The target is the F subunit of a bacterial vacuolar H+-transporting two-sector ATPase.

Target sequence: MKFILIGDEHTVLGYSLIGIQGVVVKTAQEALDALSSASKDPEIGVILITQRIASLIQYEVNNARLAMSIPVVLEIPDRQGPLEGRESAMNIIQRLIGIKV

Starting nanobody, numbered sequentially along the chain: QVQLVESGGGLVQAGGSLRLSCAASESLSSLLVVGWFRQAPGPEREFVATIDIRDGVTYYRNSVKGRFTISRDNAKNTVYLQMNNMKPEDTAVYYCAALKRLSPNSRTVITYWGQGTQVTVSS

All structures and binding effects here are predicted by computation, not measured in a laboratory.

Trial 1. How does a binder with T50->Y and V109->N fare against the starting design, our first template?

Prediction: It fares far worse. In the template, T50 in CDR2 hydrogen-bonds to target H10, and V109 in CDR3 rests against target V24. The variant cannot be placed reliably on the target. Tyrosine may crowd H10, and asparagine may suit a nonpolar neighbor poorly, but their effects cannot be separated.

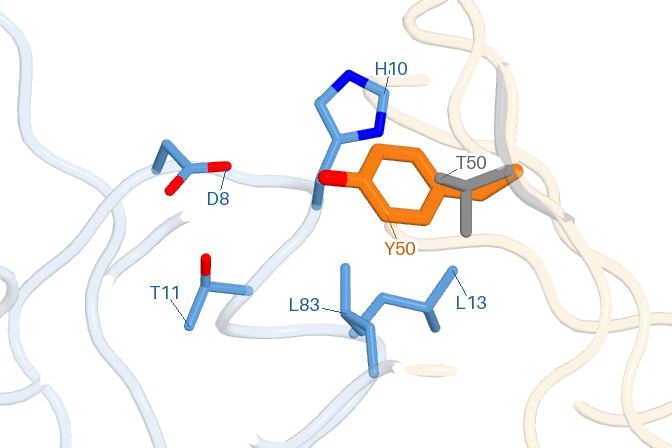
T50->Y on the template's pose near target D8, H10, T11, L13 and L83, with the old side chain gray, the new one orange and target residues blue. Throughout, dashed lines are the polar contacts of just the one model drawn; the discussion ignores those that don't recur across predictions.

Trial 2. If we introduce R54->E, should we expect the binder to improve?

Prediction: Yes, and this variant becomes the template. R54 in CDR2 holds a positive charge near target K26, which is also positive. E54 makes no stable contact in this model, so the gain probably comes from removing repulsion.

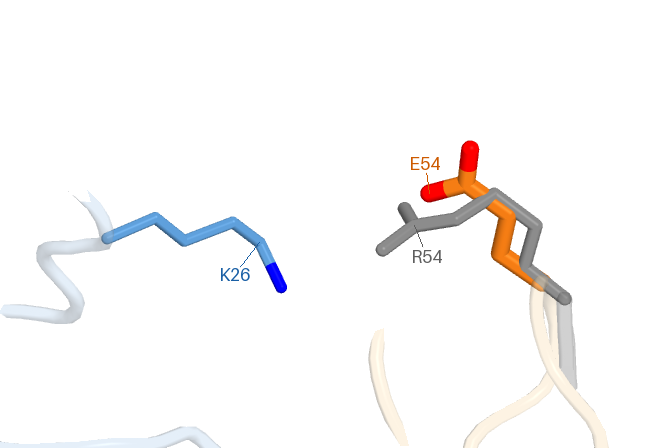
R54->E near target K26.

Trial 3. If L102->P, R107->G and T108->G are the only differences from the template, does binding stay the same?

Prediction: No, it is expected to fall sharply. In CDR3, R107 lies against target V23, V25 and A34, hydrogen-bonds to S37 and pairs its backbone with that of V24. Binder T108 grazes target G22 and V23, while L102 has no lasting contact. The variant has no dependable pose, perhaps because two glycines loosen the loop or proline distorts it.

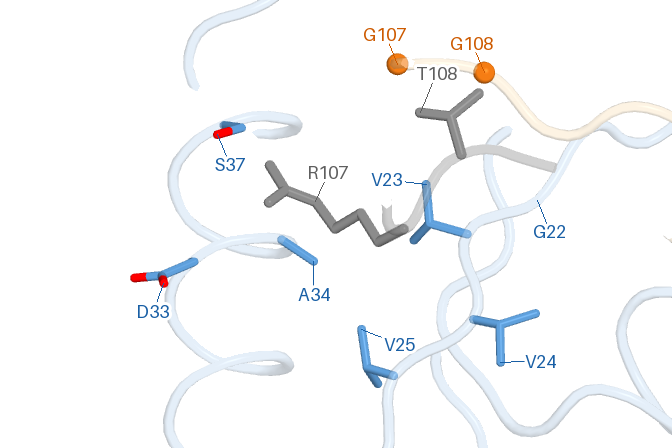
R107->G and T108->G on the template's pose, with target G22, V23, V24, V25, D33, A34 and S37.

Trial 4. True or false: D52->N, R101->Y and R107->I together weaken the binder?

Prediction: False; computed binding barely shifts, and the template stays. In CDR2, N52 replaces a repulsion from target E9 with a hydrogen bond. In CDR3, R101 only brushes target V24 and K26, whereas Y101 packs against V24 and hydrogen-bonds to its backbone. I107 keeps the backbone pairing and reaches target E30, but loses the bond to S37. The contacts do not explain why these apparent gains yield nothing overall.

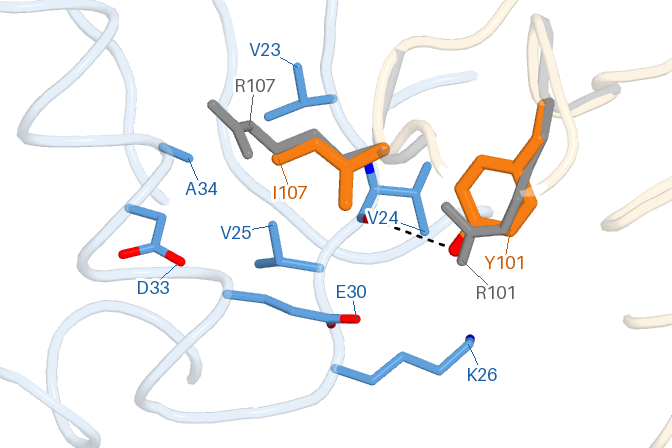
R107->I and R101->Y with target V23, V24, V25, K26, E30, D33 and A34.

Trial 5. Should I prioritize T50->M when choosing binders to make?

Prediction: No, modelled binding falls steeply. Methionine lacks the hydroxyl that threonine can offer target H10, and no reliable pose remains. Since this mutation acts alone, it suggests that the site needs threonine's small size, its hydrogen bond, or both.

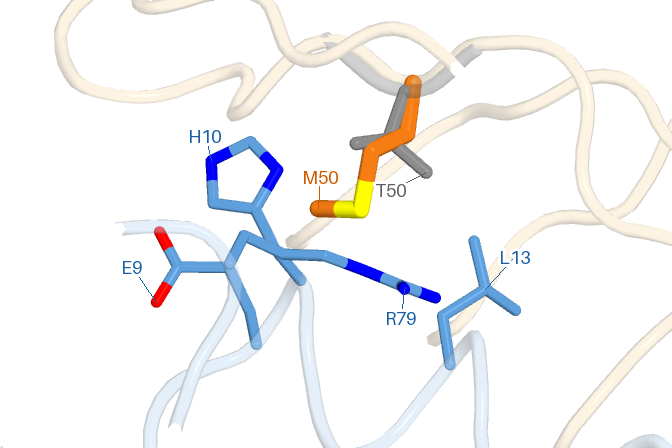
T50->M on the template's pose, with target E9, H10, L13 and R79.

Trial 6. Is there any binding benefit from R107->S?

Prediction: Neither benefit nor harm is expected, so the template stays. Serine gives up arginine's contacts with target V23, V25, A34 and S37, but keeps the backbone pairing with V24 and adds a hydrogen bond to that backbone. The pairing may matter more than arginine's long side chain.

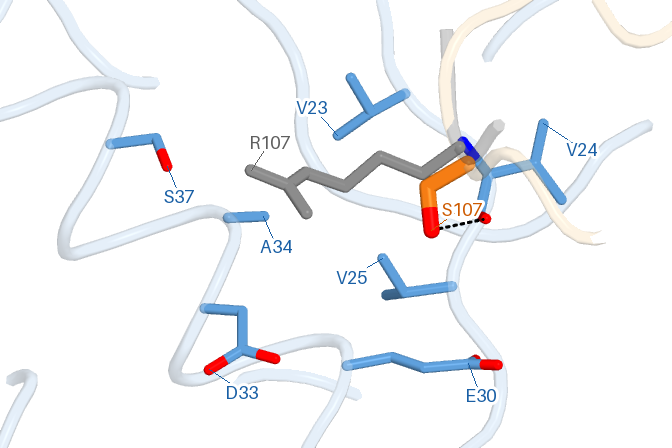
R107->S with target V23, V24, V25, E30, D33, A34 and S37.

Trial 7. How does a variant with R101->Y, R107->K and T108->L compare with the template?

Prediction: It fares better and becomes the template. Y101 again turns a glancing contact into packing and a hydrogen bond at target V24. K107 keeps the backbone pairing and trades arginine's other contacts for a salt bridge with target E30. L108 settles against target V23, which threonine only skims, and binder V109 gains a backbone hydrogen bond with target G22. CDR3 appears to fit this strand more closely, though no single mutation can take the credit.

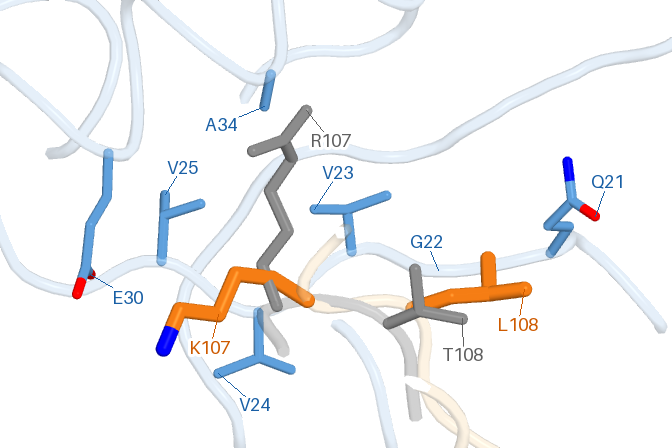
R107->K and T108->L with target Q21, G22, V23, V24, V25, E30 and A34.

Trial 8. If we introduce K107->S, should we expect an improvement?

Prediction: No, expect a decline. The backbone bond to target V24 survives, but the salt bridge to E30 goes, as do contacts from framework F47 and R61 to target E84. Serine matches arginine in trial 6 yet falls short of lysine here, plausibly because only lysine forms that salt bridge.

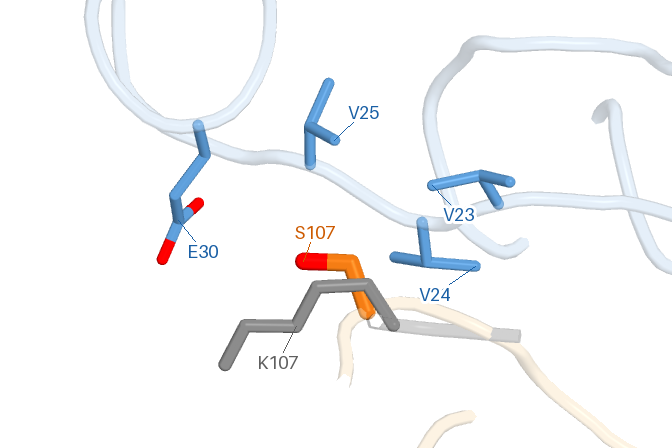
K107->S with target V23, V24, V25 and E30.

Trial 9. With Y101->G and V109->P as the only changes, does binding remain the same?

Prediction: No, a large drop is predicted. Both template residues lie against target V24, and V109 also pairs with the backbone of target G22. Glycine removes the aromatic ring, and proline has no backbone NH to donate. Either could explain why the variant finds no convincing pose.

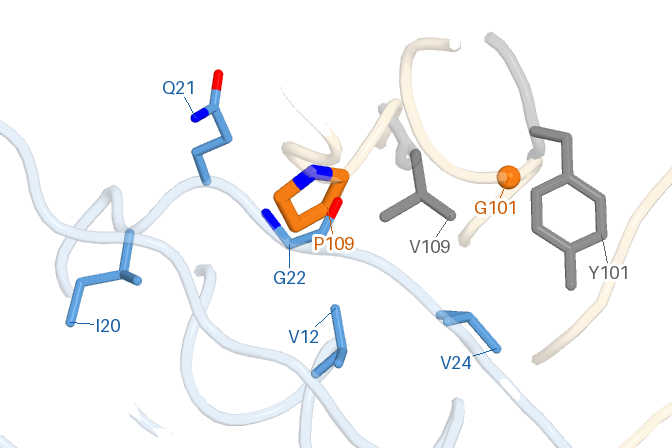
V109->P and Y101->G on the template's pose, with target V12, I20, Q21, G22 and V24.

Trial 10. True or false: L32->T makes the binder weaker?

Prediction: True, modelled binding weakens. L32 in CDR1 packs against target V24, while the shorter, more polar threonine only grazes target E9. Framework contacts with target E84 and E87 also disappear. A likely cause is the loss of nonpolar cover over V24.

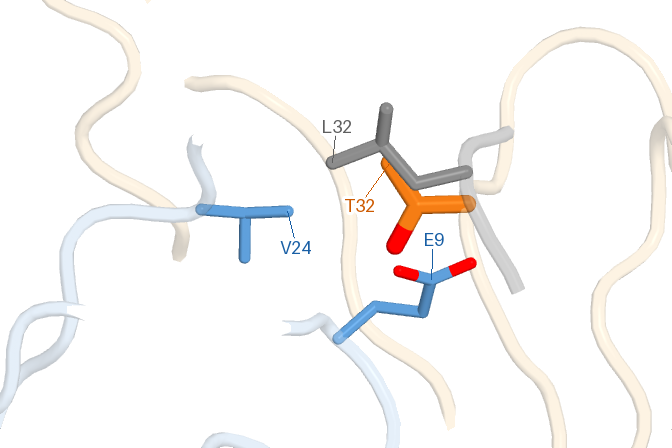
L32->T with target E9 and V24.

Trial 11. Should I prioritize a binder carrying D52->Y and Y59->T?

Prediction: No, expected binding is far poorer. The binder adopts a different pose. Where D52 sits near target E9, Y52 lies against target H10 and L13 and hydrogen-bonds to the H10 backbone. Also in CDR2, Y59 covers target H10, Q80, G81 and P82, whereas T59 scarcely reaches G81. The added bulk, the lost ring or both may displace the binder, so new contacts need not mean a better fit.

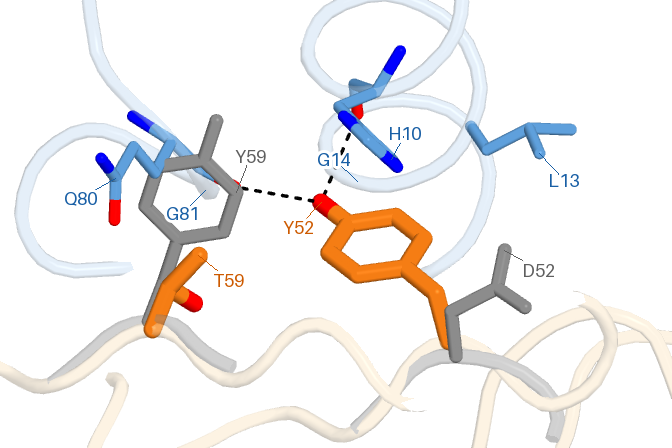
D52->Y and Y59->T, with the old binder laid onto the new pose, near target H10, L13, G14, Q80 and G81.

Trial 12. Does T111->E bring any binding benefit?

Prediction: None; it is a large predicted liability. Either residue at this CDR3 position touches target S16, but with glutamate, framework R45 loses its contact with target L17, and E44 and F47 lose theirs with target E87 and E84. A longer, charged side chain may fit poorly here and nudge the framework away.

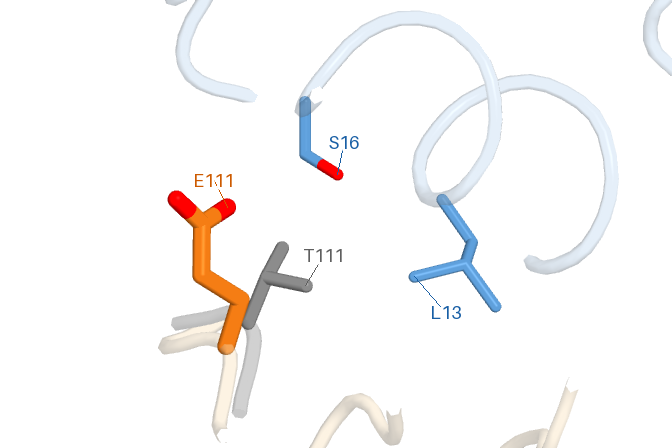
T111->E with target L13 and S16.

Trial 13. How does the I110->T variant fare relative to the template?

Prediction: It fares about equally and is not kept. Neither residue at this CDR3 position makes a lasting target contact. Framework contacts with target E84 and E87 vanish here too, which suggests that their loss is not the main cause of the earlier declines.

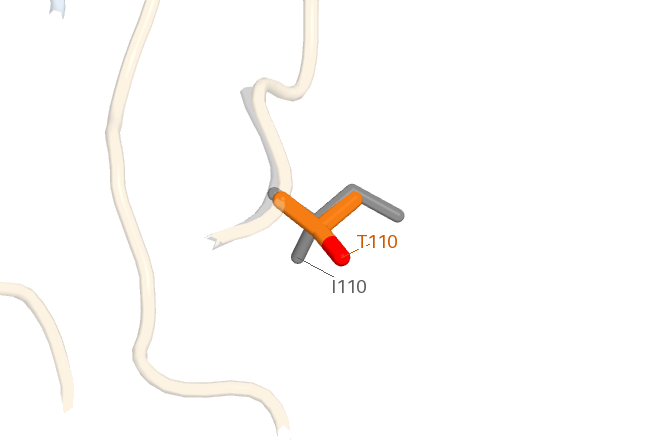
I110->T, with no target residue near enough to draw.

Trial 14. If we introduce T50->L, S106->Q and L108->F, should the binder improve?

Prediction: No, expect a steep decline. In the template, T50 bonds to target H10, while S106 brushes target V23 and L108 packs against it. The variant has no trustworthy pose. Trial 5 makes the loss of T50 a suspect, but the two larger CDR3 side chains may contribute.

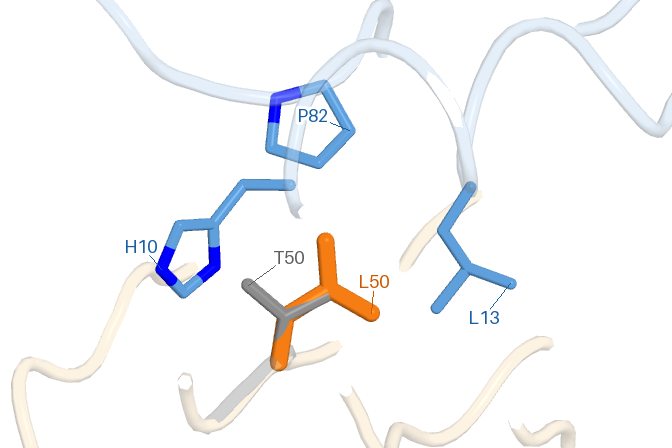
T50->L on the template's pose, with target H10, L13 and P82.

Trial 15. If D52->G and S103->N are the only differences, is binding unchanged?

Prediction: No, computed binding increases, and this variant becomes the template. Glycine removes a negative charge beside target E9 and only lightly touches H10. Position 103 in CDR3 has no stable contact before or after. Relief of repulsion is plausible but uncertain, since the mutations come together and binder D55 now approaches target E9 with the same charge.

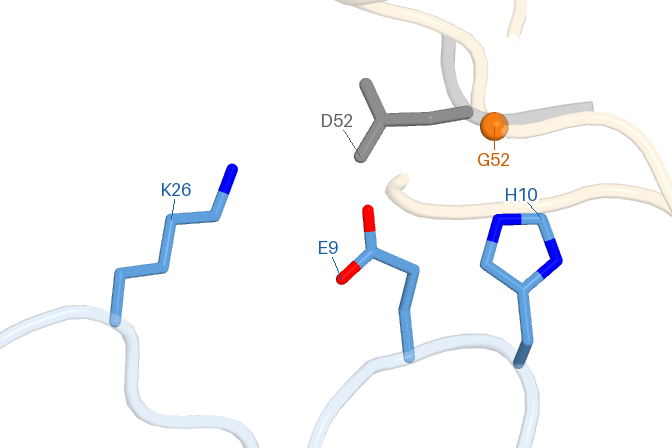
D52->G with target E9, H10 and K26.

Trial 16. True or false: Y101->M weakens binding?

Prediction: True, it is expected to weaken. Tyrosine packs against target V24 and hydrogen-bonds to its backbone, whereas methionine hardly reaches it. This lone mutation supports a role for tyrosine itself, probably through its ring and hydroxyl.

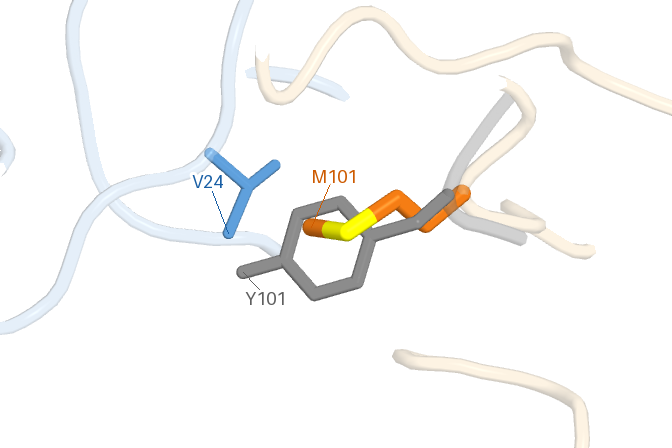
Y101->M with target V24.

Trial 17. Should I give priority to V34->I combined with A98->G?

Prediction: There is no particular reason to; modelled binding is about the same, and the template stays. These CDR1 and CDR3 positions only skim target L13, before and after. Binder Y59 gains a hydrogen bond to target Q80, while E54 loses the salt bridge it makes with target K26 in the current template. Those shifts may offset each other.

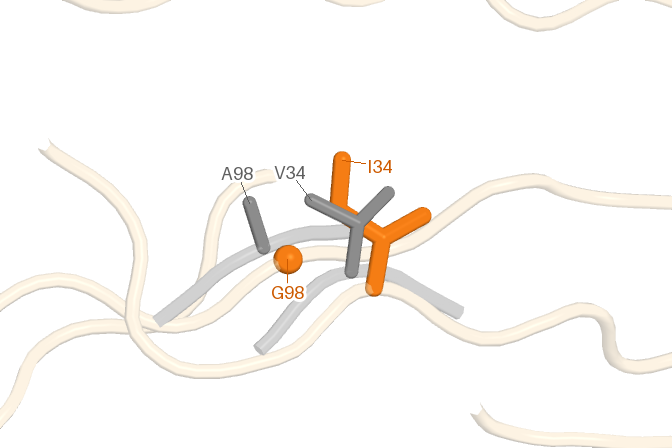
V34->I and A98->G, with no target residue close enough to show.

Trial 18. Is there any benefit from V33->Y, T50->Q and L99->V together?

Prediction: None; they are a severe liability. V33 in CDR1 packs against target E9, H10 and L13, L99 in CDR3 against target E9, V12 and L13, and T50 bonds to target H10. With all three changed, the binder cannot be placed with confidence. The fit to this helix is probably disrupted, though the blame cannot be divided.

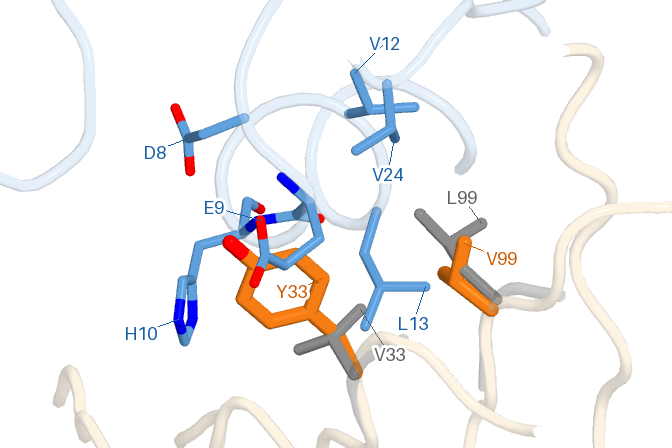
V33->Y and L99->V on the template's pose, with target D8, E9, H10, V12, L13 and V24.

Trial 19. If Y59->I is the only difference from the template, does binding stay the same?

Prediction: Yes, it is predicted to stay about the same, and the mutation is not kept. Isoleucine preserves the packing against target H10 and R79 while losing Q80. An aromatic ring therefore seems unnecessary here.

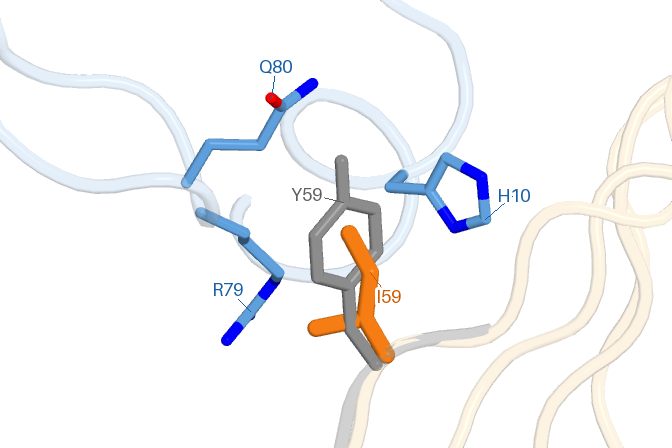
Y59->I with target H10, R79 and Q80.

The best design overall comes from trial 15 and carries D52->G, R54->E, R101->Y, S103->N, R107->K and T108->L. It is predicted to be far better than the starting nanobody, and its interface is modelled with confidence.

Final sequence: QVQLVESGGGLVQAGGSLRLSCAASESLSSLLVVGWFRQAPGPEREFVATIGIEDGVTYYRNSVKGRFTISRDNAKNTVYLQMNNMKPEDTAVYYCAALKYLNPNSKLVITYWGQGTQVTVSS

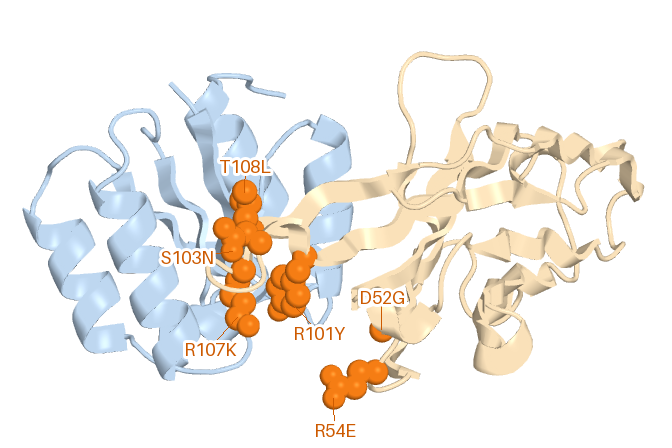
The whole final complex, with the target pale blue, the binder pale orange and side chains that differ from the start as orange spheres.

The predictions favor a binder that holds both the target helix from E9 to L17 and the target strand from G22 to V25. On the helix, they favor keeping the binder's small, polar T50 beside target H10, with nonpolar V33 and L99 nearby and the compact, uncharged T111 at target S16. Binder position 59 accepts tyrosine or isoleucine. Framework F37, R45 and W113 cover target L17, although no trial tests them.

Along the strand, the favored binder pairs its backbone at 107 and 109 with target V24 and G22. It surrounds target V24 with L32, Y101 and V109, and sets L108 against target V23. Its charges complement the target's, with K107 facing target E30, E54 facing target K26, and a small, neutral residue at 52 near target E9.

The predictions argue against a larger side chain at binder position 50, a positive charge at 54, glutamate at 111, threonine at 32 and the loss of Y101. They also disfavor combinations that put glycine and proline into the strand-binding part of CDR3, or that add bulk at 52 while trimming 59.